User: The target is a DUF615 domain-containing protein from Chromatiales, possibly only one domain of it, and the binder is a 67-residue minibinder.
Target sequence: MSDRDDAPSKTRRKRDAEALQALGEELAELPPEALDALALPERLRQAIDELAAIGSHEAQRRHRQFIGRLMRDVDPAPLQAFIDARKRPTREAARLFRITEAWRDLLCERGEPALRAFLAAYPEADATALETELADARAGRSGAARRLFRTLRSSIDHAAAENGAPGPPTLLE
Starting binder sequence: DEDEGAKKFFKPIIKFFIENNFISFDAIYEVGDAILNDKLFDIFEEVFLEIIDEAVEKEEKEEEEER

Modelled complex:
């Protein structure tokens, strides 16, 4: 990897400034408790706190630009990591819930062929429990779809921690 | 119509906890699973899944260069 000393182009400096602006805007939307966890410079923290007292949308927009300029004096890396960490659980959680729902719907619709596909994708899953719970769900027993979801989610969570959590196939054998 | 009343009840509560990042999606789901009967849980789950999709969509829009 090259350690060149060439100065960034004007286009790159503009992109960097826009990224700092966006980061400053993300910080400004955090609740006070989250901001307390960051070691923000006093001027930056005060500017963020003052934003809440500004009622005009236009004045707020100008104040956010001011916050963005203050961002030039801070190391953005740990601040960006904090913001990203708060967003990652949302996307992963949503993905896992949707994948689990998709498998449950396919299992209830197609029965044994879908169960075979699930067990091929999740070989550590408890096949006996799934067979029983799927039969109950397909029979329309109260709470069965809920129990099936829970068992599927446990298997999918385990796989997500190890190898990944594939969704159901488009076509069954 | 009773389903619509339940949705109107669940929606603001779930949004409040998600938007303020007070507890995780898993914790919200587990509380609903623990306290709701099967009928109400089905309605809760539907609303919950819609709201987490909206939350991801909002984050994706914020990350687009259309800003």
């Amino acid at each position: 990897m090259s350690d060149r000393d060439d100065a960034p182009s004007k286009t790159r400096r503009k992109r960097d400034a826009e990224a700092l602006q966006a980061l400053g805007e993300e910080l400004a939307e955090l609740p006070p408790e989250a901001l307390d966890a960051l070691a923000l410079p006093e001027r930056l923290r005060q500017a963020i706190d003052e934003l809440a007292a500004i009622g005009s949308h236009e004045a707020q927009r100008r104040h956010r630009q001011f916050i963005g300029r203050l961002m030039r004096d801070v190391d953005p890396a740990p601040l960006q990591a904090f913001i990203d960490a708060r967003k990652r659980p949302t996307r992963e959680a949503a993905r896992l819930f949707r994948i689990t729902e998709a498998w449950r719907d396919l299992l209830c619709e197609r029965g044994e062929p879908a169960l075979r596909a699930f067990l091929a994708a999740y070989p550590e899953a408890d096949a006996t429990a799934l067979e029983t719970e799927l039969a109950d769900a397909r029979a329309g027993r109260s709470g069965a779809a809920r129990r099936l979801f829970r068992t599927l989610r446990s298997s999918i969570d385990h796989a997500a921690a190890e190898n990944g959590a594939p969704g159901p196939p488009t076509l069954l054998e | 119509d009773e389903d619509e009343g339940a949705k109107k009840f669940f929606k603001p509560i779930i949004k409040f906890f998600i938007e303020n990042n007070f507890i995780s999606f898993d914790a919200i789901y587990e509380v609903g699973d623990a306290i709701l009967n099967d009928k109400l849980f089905d309605i809760f789950e539907e609303v919950f899944l819609e709201i987490i999709d909206e939350a991801v969509e909002k984050e994706e829009k914020e990350e687009e260069e259309e800003r």
Where do the two meet?

Expert: The binder lies on two stretches of the target. One runs from Lys87 to Arg104, a loop leading into a helix; the other runs from Ser142 to Asp157, mostly helical. Target Ala94, Phe97 and Phe149 offer a greasy patch, ringed by arginines: Arg91, Arg98, Arg104, Arg146, Arg150 and Arg153. The binder answers with helices 2 and 3. Its Phe25, Tyr29, Phe48 and Ile52 cover the greasy patch, while acids such as Asp26, Asp33, Glu45, Asp53 and Glu59 pair with the arginines. All of this, structures and binding effects alike, is computed rather than measured and may be wrong; whether any of these designs really binds is unknown.

User: Trial 1 makes two changes in helix 2 of the binder, Asp26→Glu and Tyr29→Gly. What happens?

Expert: The predicted effect is negative, so the starting design remains the current lead. Before the changes, Asp26 forms a salt bridge with target Arg153, and Tyr29 lies against target Phe97 and Phe149. The model cannot place the variant reliably, so its new contacts can't be read. Glycine has no side chain to cover two phenylalanines, which may contribute, but the pair leaves the blame unassigned.

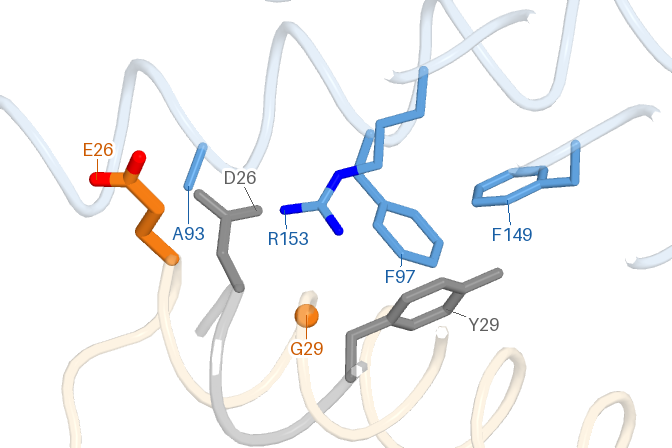
Asp26→Glu and Tyr29→Gly near target Ala93, Phe97, Phe149 and Arg153, with the old side chains in gray, the new ones in orange and the target's residues in blue. Here and below, any dashes link polar atoms that lie close in one sampled model; the discussion ignores those that don't recur across predictions.

User: Trial 2 is a single change in helix 3, Glu59→Met. Does the binder need the acid there?

Expert: Apparently not much: the change is predicted to be neutral, and the current lead stays as it is. Glu59 has a salt bridge with target Arg91. Met59 gives that up and rests on Thr90 and Arg91 instead, while binder Val56 loses its own contact with Arg91. The new nonpolar contact may roughly offset the lost charge pairing.

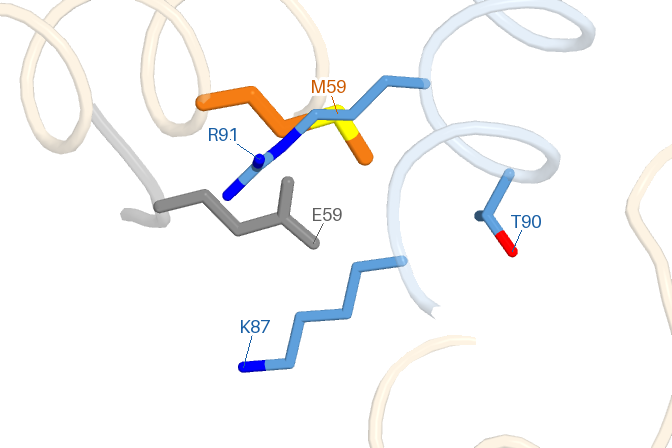
Glu59→Met beside target Lys87, Thr90 and Arg91.

User: Trial 3 goes to the start of helix 3, with Asp38→Tyr and Phe41→Trp together.

Expert: This pair is predicted to bind more weakly and is not kept. In the current lead, Asp38 hydrogen-bonds to target Ser142 and to the backbone of Gly143, and has a salt bridge with Arg146; Phe41 sits against the same arginine. No dependable pose comes back for the variant. Tyrosine lacks aspartate's negative charge, so losing the pairing with Arg146 is one possible cause, though the larger Trp41 could equally be at fault.

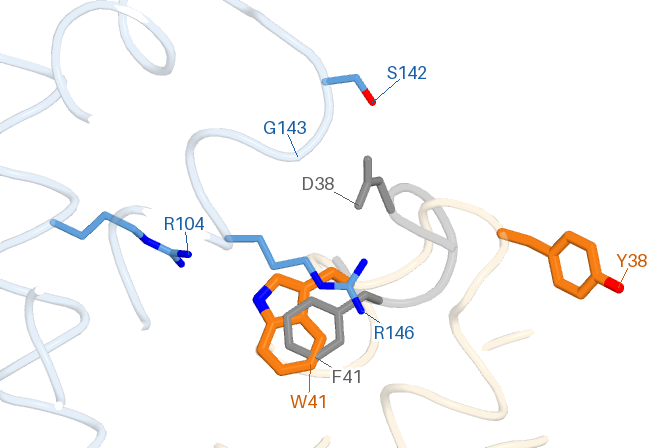
Asp38→Tyr and Phe41→Trp, laid onto the earlier design's pose, near target Arg104, Ser142, Gly143 and Arg146.

User: Trial 4 changes Ile52→Met, in the middle of helix 3, and Glu66→Arg, near the chain's end.

Expert: The predicted effect is positive, and both changes carry into the current lead. The contacts don't explain why. Met52 touches target Ala94 and Phe97, just as Ile52 did, and residue 66 has no lasting target contact before or after. Elsewhere the binder even loses Phe25's contact with Ala93 and Glu59's salt bridge with Arg91. Credit stays with the pair.

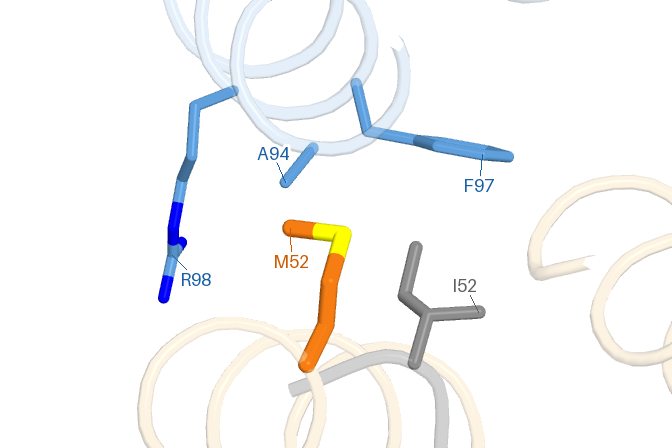
Ile52→Met beside target Ala94, Phe97 and Arg98.

User: On that updated lead, trial 5 combines Tyr29→Ile in helix 2 with Val56→Phe in helix 3. How does it fare?

Expert: It is predicted to bind much more weakly, and the current lead is unchanged. Tyr29 covers target Phe97 and Phe149, and Val56 touches Arg91; the variant's placement is too uncertain to show what replaces them. Isoleucine is greasy but not aromatic, so it may be a poorer partner for two phenylalanines. Phe56 arrived at the same time, so that remains a guess.

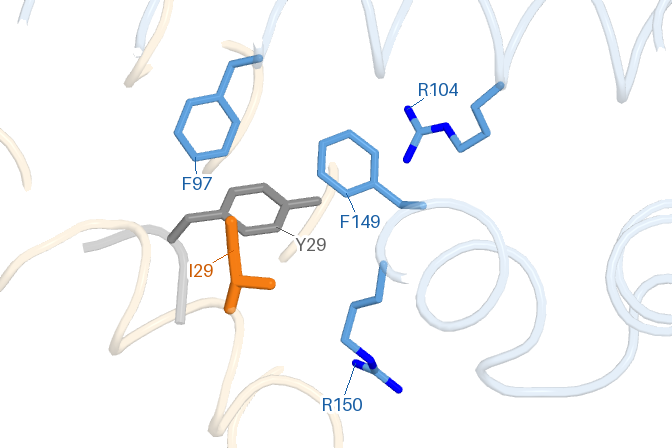
Tyr29→Ile, laid onto the earlier design's pose, near target Phe97, Arg104, Phe149 and Arg150.

User: Trial 6 changes two helix 3 neighbors of the greasy patch, Leu49→Trp and Met52→Val.

Expert: Together they are predicted to be deleterious, and neither is adopted. Leu49 rests on target Arg98 and Glu101, and Met52 on Ala94 and Phe97. The model loses confidence in where the variant sits. One side chain grows a great deal while the other shrinks, so a poorer fit is plausible, but the trial can't say which change matters more.

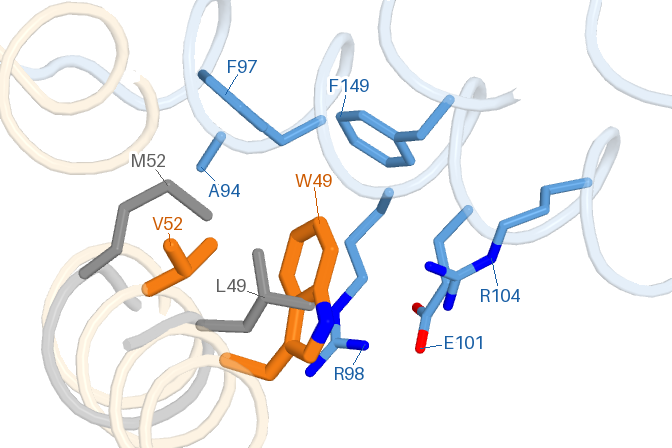
Leu49→Trp and Met52→Val near target Ala94, Phe97, Arg98, Glu101, Arg104 and Phe149.

User: Trial 7 returns to position 49 with Leu49→Phe, plus Arg67→Gln at the very end of the chain.

Expert: This variant is predicted to bind more tightly and becomes the current lead. Leu49 touched Arg98 and Glu101; Phe49 reaches Phe97, Glu101 and Phe149. Residue 67 has no steady target contact in either form. Val56 loses its contact with Arg91. An aromatic ring meeting two target phenylalanines is the likelier source of the gain, though the two changes were not separated.

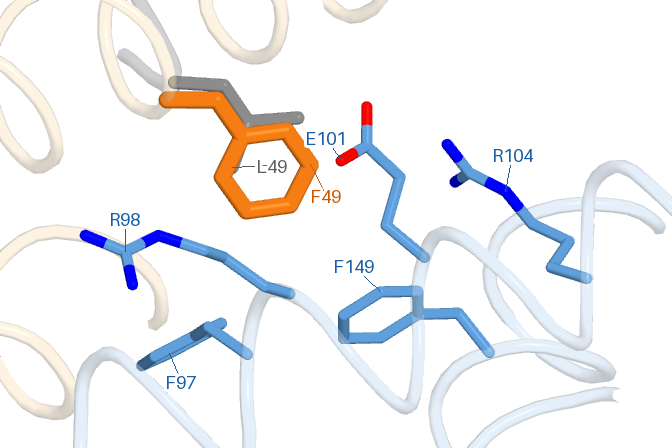
Leu49→Phe beside target Phe97, Arg98, Glu101, Arg104 and Phe149.

User: Trial 8 puts in two asparagines: Leu36→Asn in the loop between helices 2 and 3, and Glu45→Asn in helix 3.

Expert: The predicted effect is strongly negative, so the current lead holds. Leu36 contributes a hydrogen bond from its backbone to target Arg146, and Glu45 forms a salt bridge with Arg104. The variant has no pose worth trusting. Asn45 is neutral and cannot keep that salt bridge, which may account for part of the drop; the share due to Asn36 is unknown.

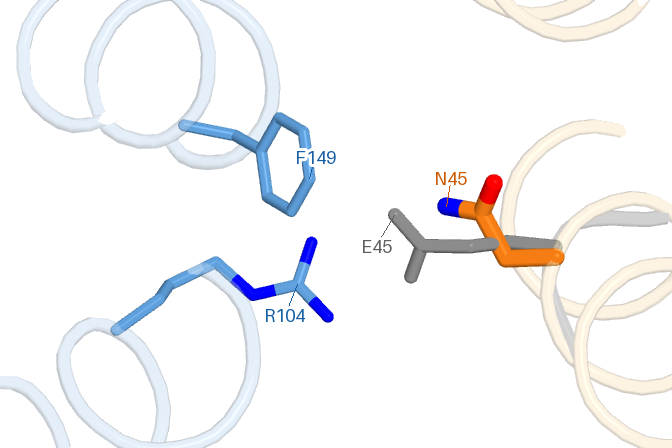
Glu45→Asn, laid onto the earlier design's pose, near target Arg104 and Phe149.

User: Trial 9 tests Tyr29→Trp in helix 2 with Phe48→Leu in helix 3. Will another aromatic do at 29?

Expert: Not in this pairing: it is predicted to bind far more weakly and is dropped. Tyr29 lies on Phe97 and Phe149, and Phe48 also lies on Phe97, so both changes disturb the same greasy patch. Their new contacts can't be read with confidence. Trp29 is bulkier than tyrosine and Leu48 is no longer aromatic; either could hurt the fit.

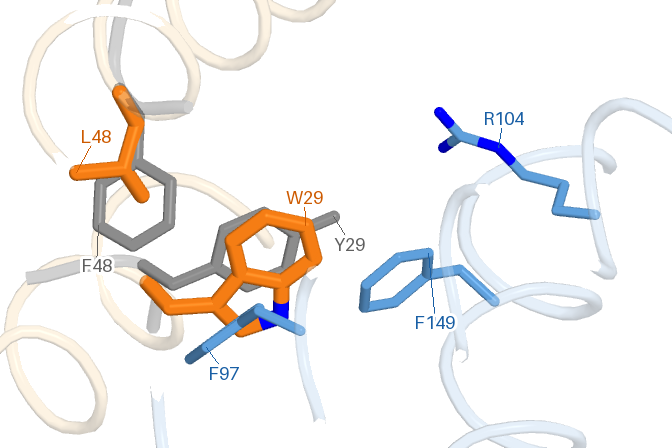
Tyr29→Trp and Phe48→Leu, laid onto the earlier design's pose, near target Phe97, Arg104 and Phe149.

User: Trial 10 changes Ile35→Lys at the end of helix 2 and Asp38→Asn in helix 3.

Expert: The pair is predicted to be neutral, and the current lead stays. The backbone hydrogen bond from residue 35 to target Arg146 disappears, and Lys35 finds no steady partner. Asn38 gives up the salt bridge with Arg146 but hydrogen-bonds to both Ser142 and Arg146, and still touches Gly143. Binder Asp33 also picks up a salt bridge with Arg146, which may make up for the charge lost at 38.

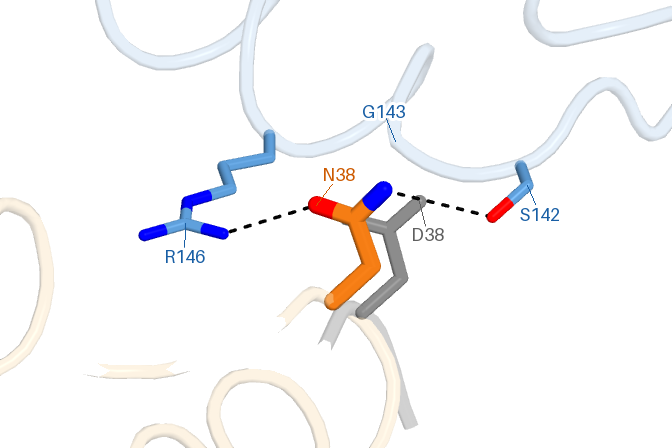
Asp38→Asn beside target Ser142, Gly143 and Arg146, with the old binder laid onto the new pose.

User: Trial 11 keeps charge at both of its helix 3 positions: Glu45→Asp and Arg66→Lys.

Expert: Even so, it is predicted to bind more weakly, and the current lead is kept. Asp45 has only a marginal contact with target Arg104, where Glu45 had a salt bridge. Arg66 now has a hydrogen bond to target Gln80 and a salt bridge with Asp84, and Lys66 holds neither steadily. Aspartate's shorter side chain may fall short of Arg104, but both positions lose contacts here.

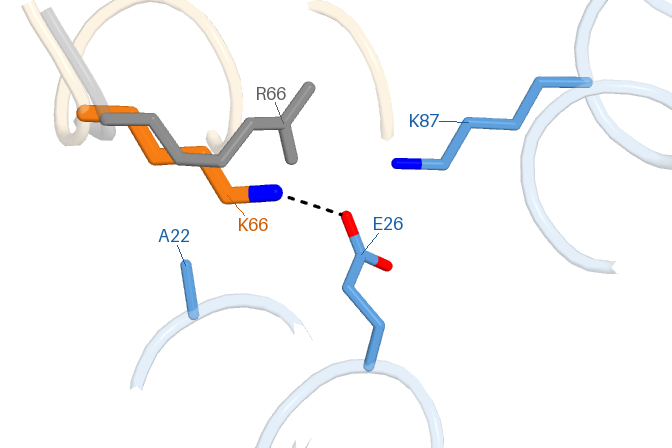
Arg66→Lys near target Ala22, Glu26 and Lys87, with the old binder laid onto the new pose.

User: Trial 12 is one change in helix 2, Glu30→Asp.

Expert: It is predicted to be beneficial, and Asp30 joins the current lead. Glu30 had no steady target contact, whereas Asp30 forms a salt bridge with target Arg153, a plausible reason for the gain. Asp33 gains a salt bridge with Arg146, and Glu59 now touches Lys87. On the debit side, Ile35's backbone hydrogen bond to Arg146 goes, and binder Asp26 lies close to target Asp157, a like charge.

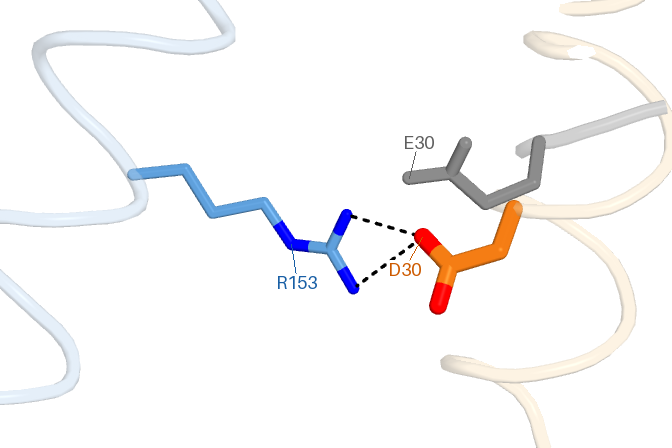
Glu30→Asp beside target Arg153.

User: Trial 13 changes Phe41→Glu and Glu45→Gln, one turn apart in helix 3.

Expert: The predicted effect is strongly negative, and neither change is kept. Phe41 rests on target Arg146 and Glu45 pairs with Arg104; what the new residues touch is unclear, because the model can't settle on a pose. Gln45 is close in size to glutamate but uncharged, so a lost salt bridge is again a reasonable suspect. Replacing greasy Phe41 with an acid may also matter.

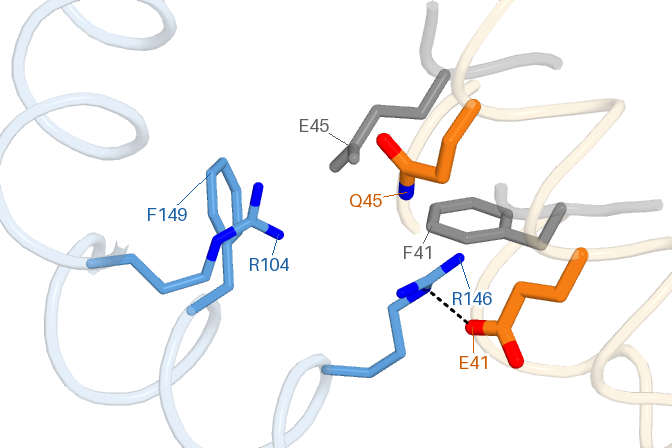
Phe41→Glu and Glu45→Gln near target Arg104, Arg146 and Phe149.

User: Trial 14 takes Arg66→Lys alone, now on the lead that contains Asp30.

Expert: Alone, it is predicted to be neutral, and Arg66 stays. Arg66 touches target Gln80 and pairs with Asp84; Lys66 pairs with target Glu26 instead, though near the like-charged Lys87. Glu59 gains a hydrogen bond and contact with Thr90, and Glu62 is no longer close to Glu26. One salt bridge seems to stand in for another. This hints that Asp45 did most of the harm in trial 11, although the lead has changed since.

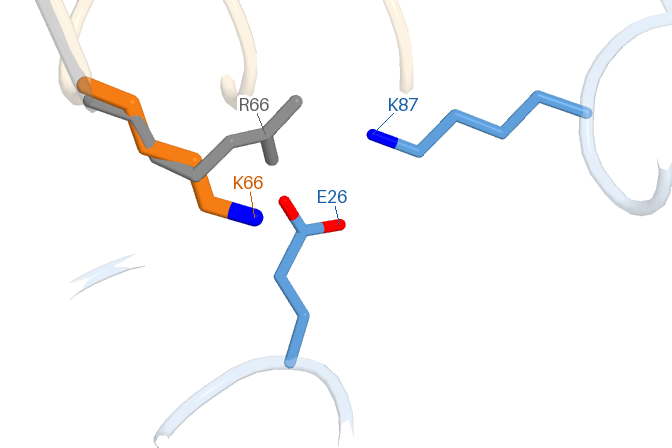
Arg66→Lys beside target Glu26 and Lys87, with the old binder laid onto the new pose.

User: Trial 15 brings back Asp38→Asn, this time with Ala55→Phe, also in helix 3.

Expert: This pair is predicted to bind more tightly, and both changes enter the current lead. Ala55 had no steady target contact; Phe55 covers target Pro89 and Thr90. Asn38 trades its salt bridge with Arg146 for a hydrogen bond, keeping its contacts with Ser142 and Gly143. The binder also shifts: Ile18 meets Pro89, Asn21 meets Arg88, and Ser24 forms a backbone-to-backbone hydrogen bond with Lys87, while Phe25 leaves Thr90 and Glu59 leaves Lys87. Since Asn38 was part of a neutral pair in trial 10, the added greasy surface of Phe55 is the likelier help, but that isn't isolated.

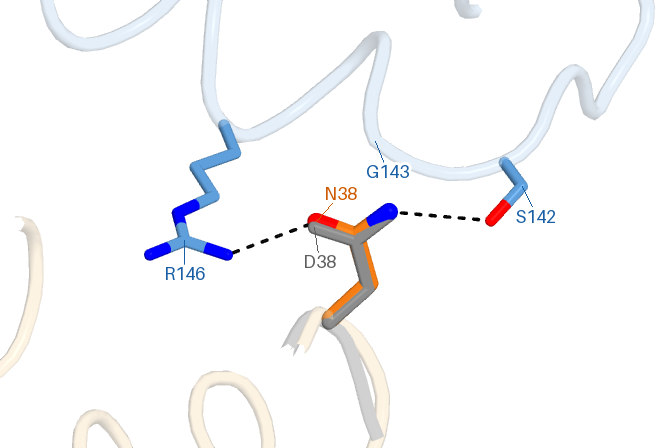
Asp38→Asn beside target Ser142, Gly143 and Arg146, with the old binder laid onto the new pose.

User: Trial 16 trims two side chains: Ile23→Ala in the loop before helix 2 and Glu63→Asp in helix 3.

Expert: The predicted effect is positive, and both are carried forward. The contacts give little explanation. Residue 23 grazes target Lys87, Arg88 and Pro89 in either form, and Asp63 keeps Glu63's salt bridge with Arg91. The one recorded gain is that Phe55 now also touches Arg91.

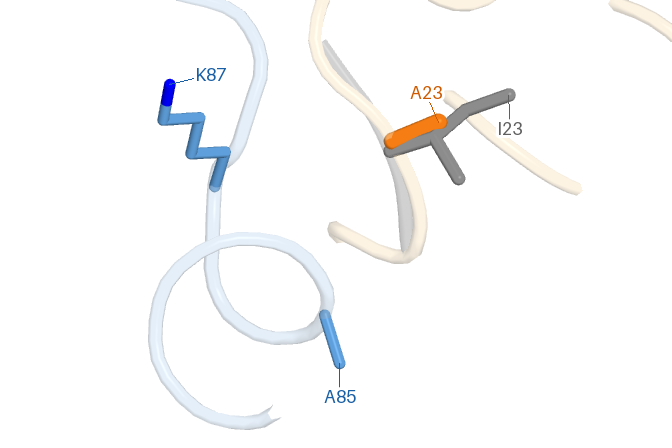
Ile23→Ala near target Ala85 and Lys87.

User: Trial 17 is Glu45→Pro in helix 3, with nothing else altered.

Expert: It is predicted to bind far more weakly, and the current lead stands. Glu45 pairs with target Arg104, and no reliable pose exists for the proline variant. Proline is uncharged and tends to break helices, so it may cost both the salt bridge and the helix's shape. With no partner change, the drop belongs to this substitution.

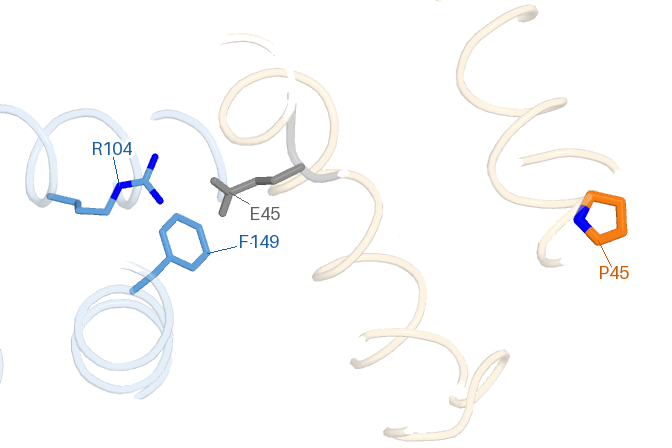
Glu45→Pro, laid onto the earlier design's pose, near target Arg104 and Phe149.

User: Which design comes out best overall, and how does it compare with the start?

Expert: The lead set in trial 16 is the best, and it is predicted to bind far more tightly than the starting design. It carries Ile23→Ala, Glu30→Asp, Asp38→Asn, Leu49→Phe, Ile52→Met, Ala55→Phe, Glu63→Asp, Glu66→Arg and Arg67→Gln.
Final binder sequence: DEDEGAKKFFKPIIKFFIENNFASFDAIYDVGDAILNNKLFDIFEEVFFEIMDEFVEKEEKEDEERQ

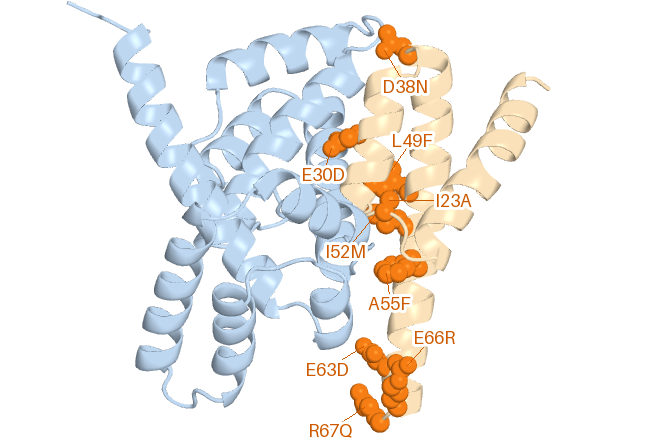
The whole final complex, with the target in pale blue, the binder in pale orange and the side chains that differ from the start as orange spheres.

User: So what does this target want from a binder?

Expert: The predictions favor a greasy, largely aromatic core framed by well-placed acids. For the core, Phe25, Tyr29, Phe48, Phe49 and Met52 gather around target Ala94, Phe97 and Phe149. Tyrosine looks best at 29, since Gly, Ile and Trp all came with losses, though always beside another change. At 49, Phe did better than Leu and Trp did worse, again in pairs. Phe55 extends the greasy surface to Pro89, Thr90 and Arg91.

Around the core, acids should meet arginines. Glu45 is the clearest case: Asp, Asn, Gln and Pro all fared worse there, with Pro tested alone. Asp30 pairs with Arg153, and its gain was also isolated. Asp26, Asp33 and Asp53 pair with other arginines or the same one, but Asp33 and Asp53 were never varied. Not every acid is essential: Met replaced Glu59 at no predicted cost, and position 38 accepts Asn, which hydrogen-bonds to Ser142 and Arg146.

What to avoid, then, is removing the charge at 45, putting proline there, or disturbing Tyr29. Changes at Phe41 deserve caution too, since both pairs containing one did worse. Near the chain's end, Arg66 and Lys66 are predicted to serve about equally well, so the choice there matters less.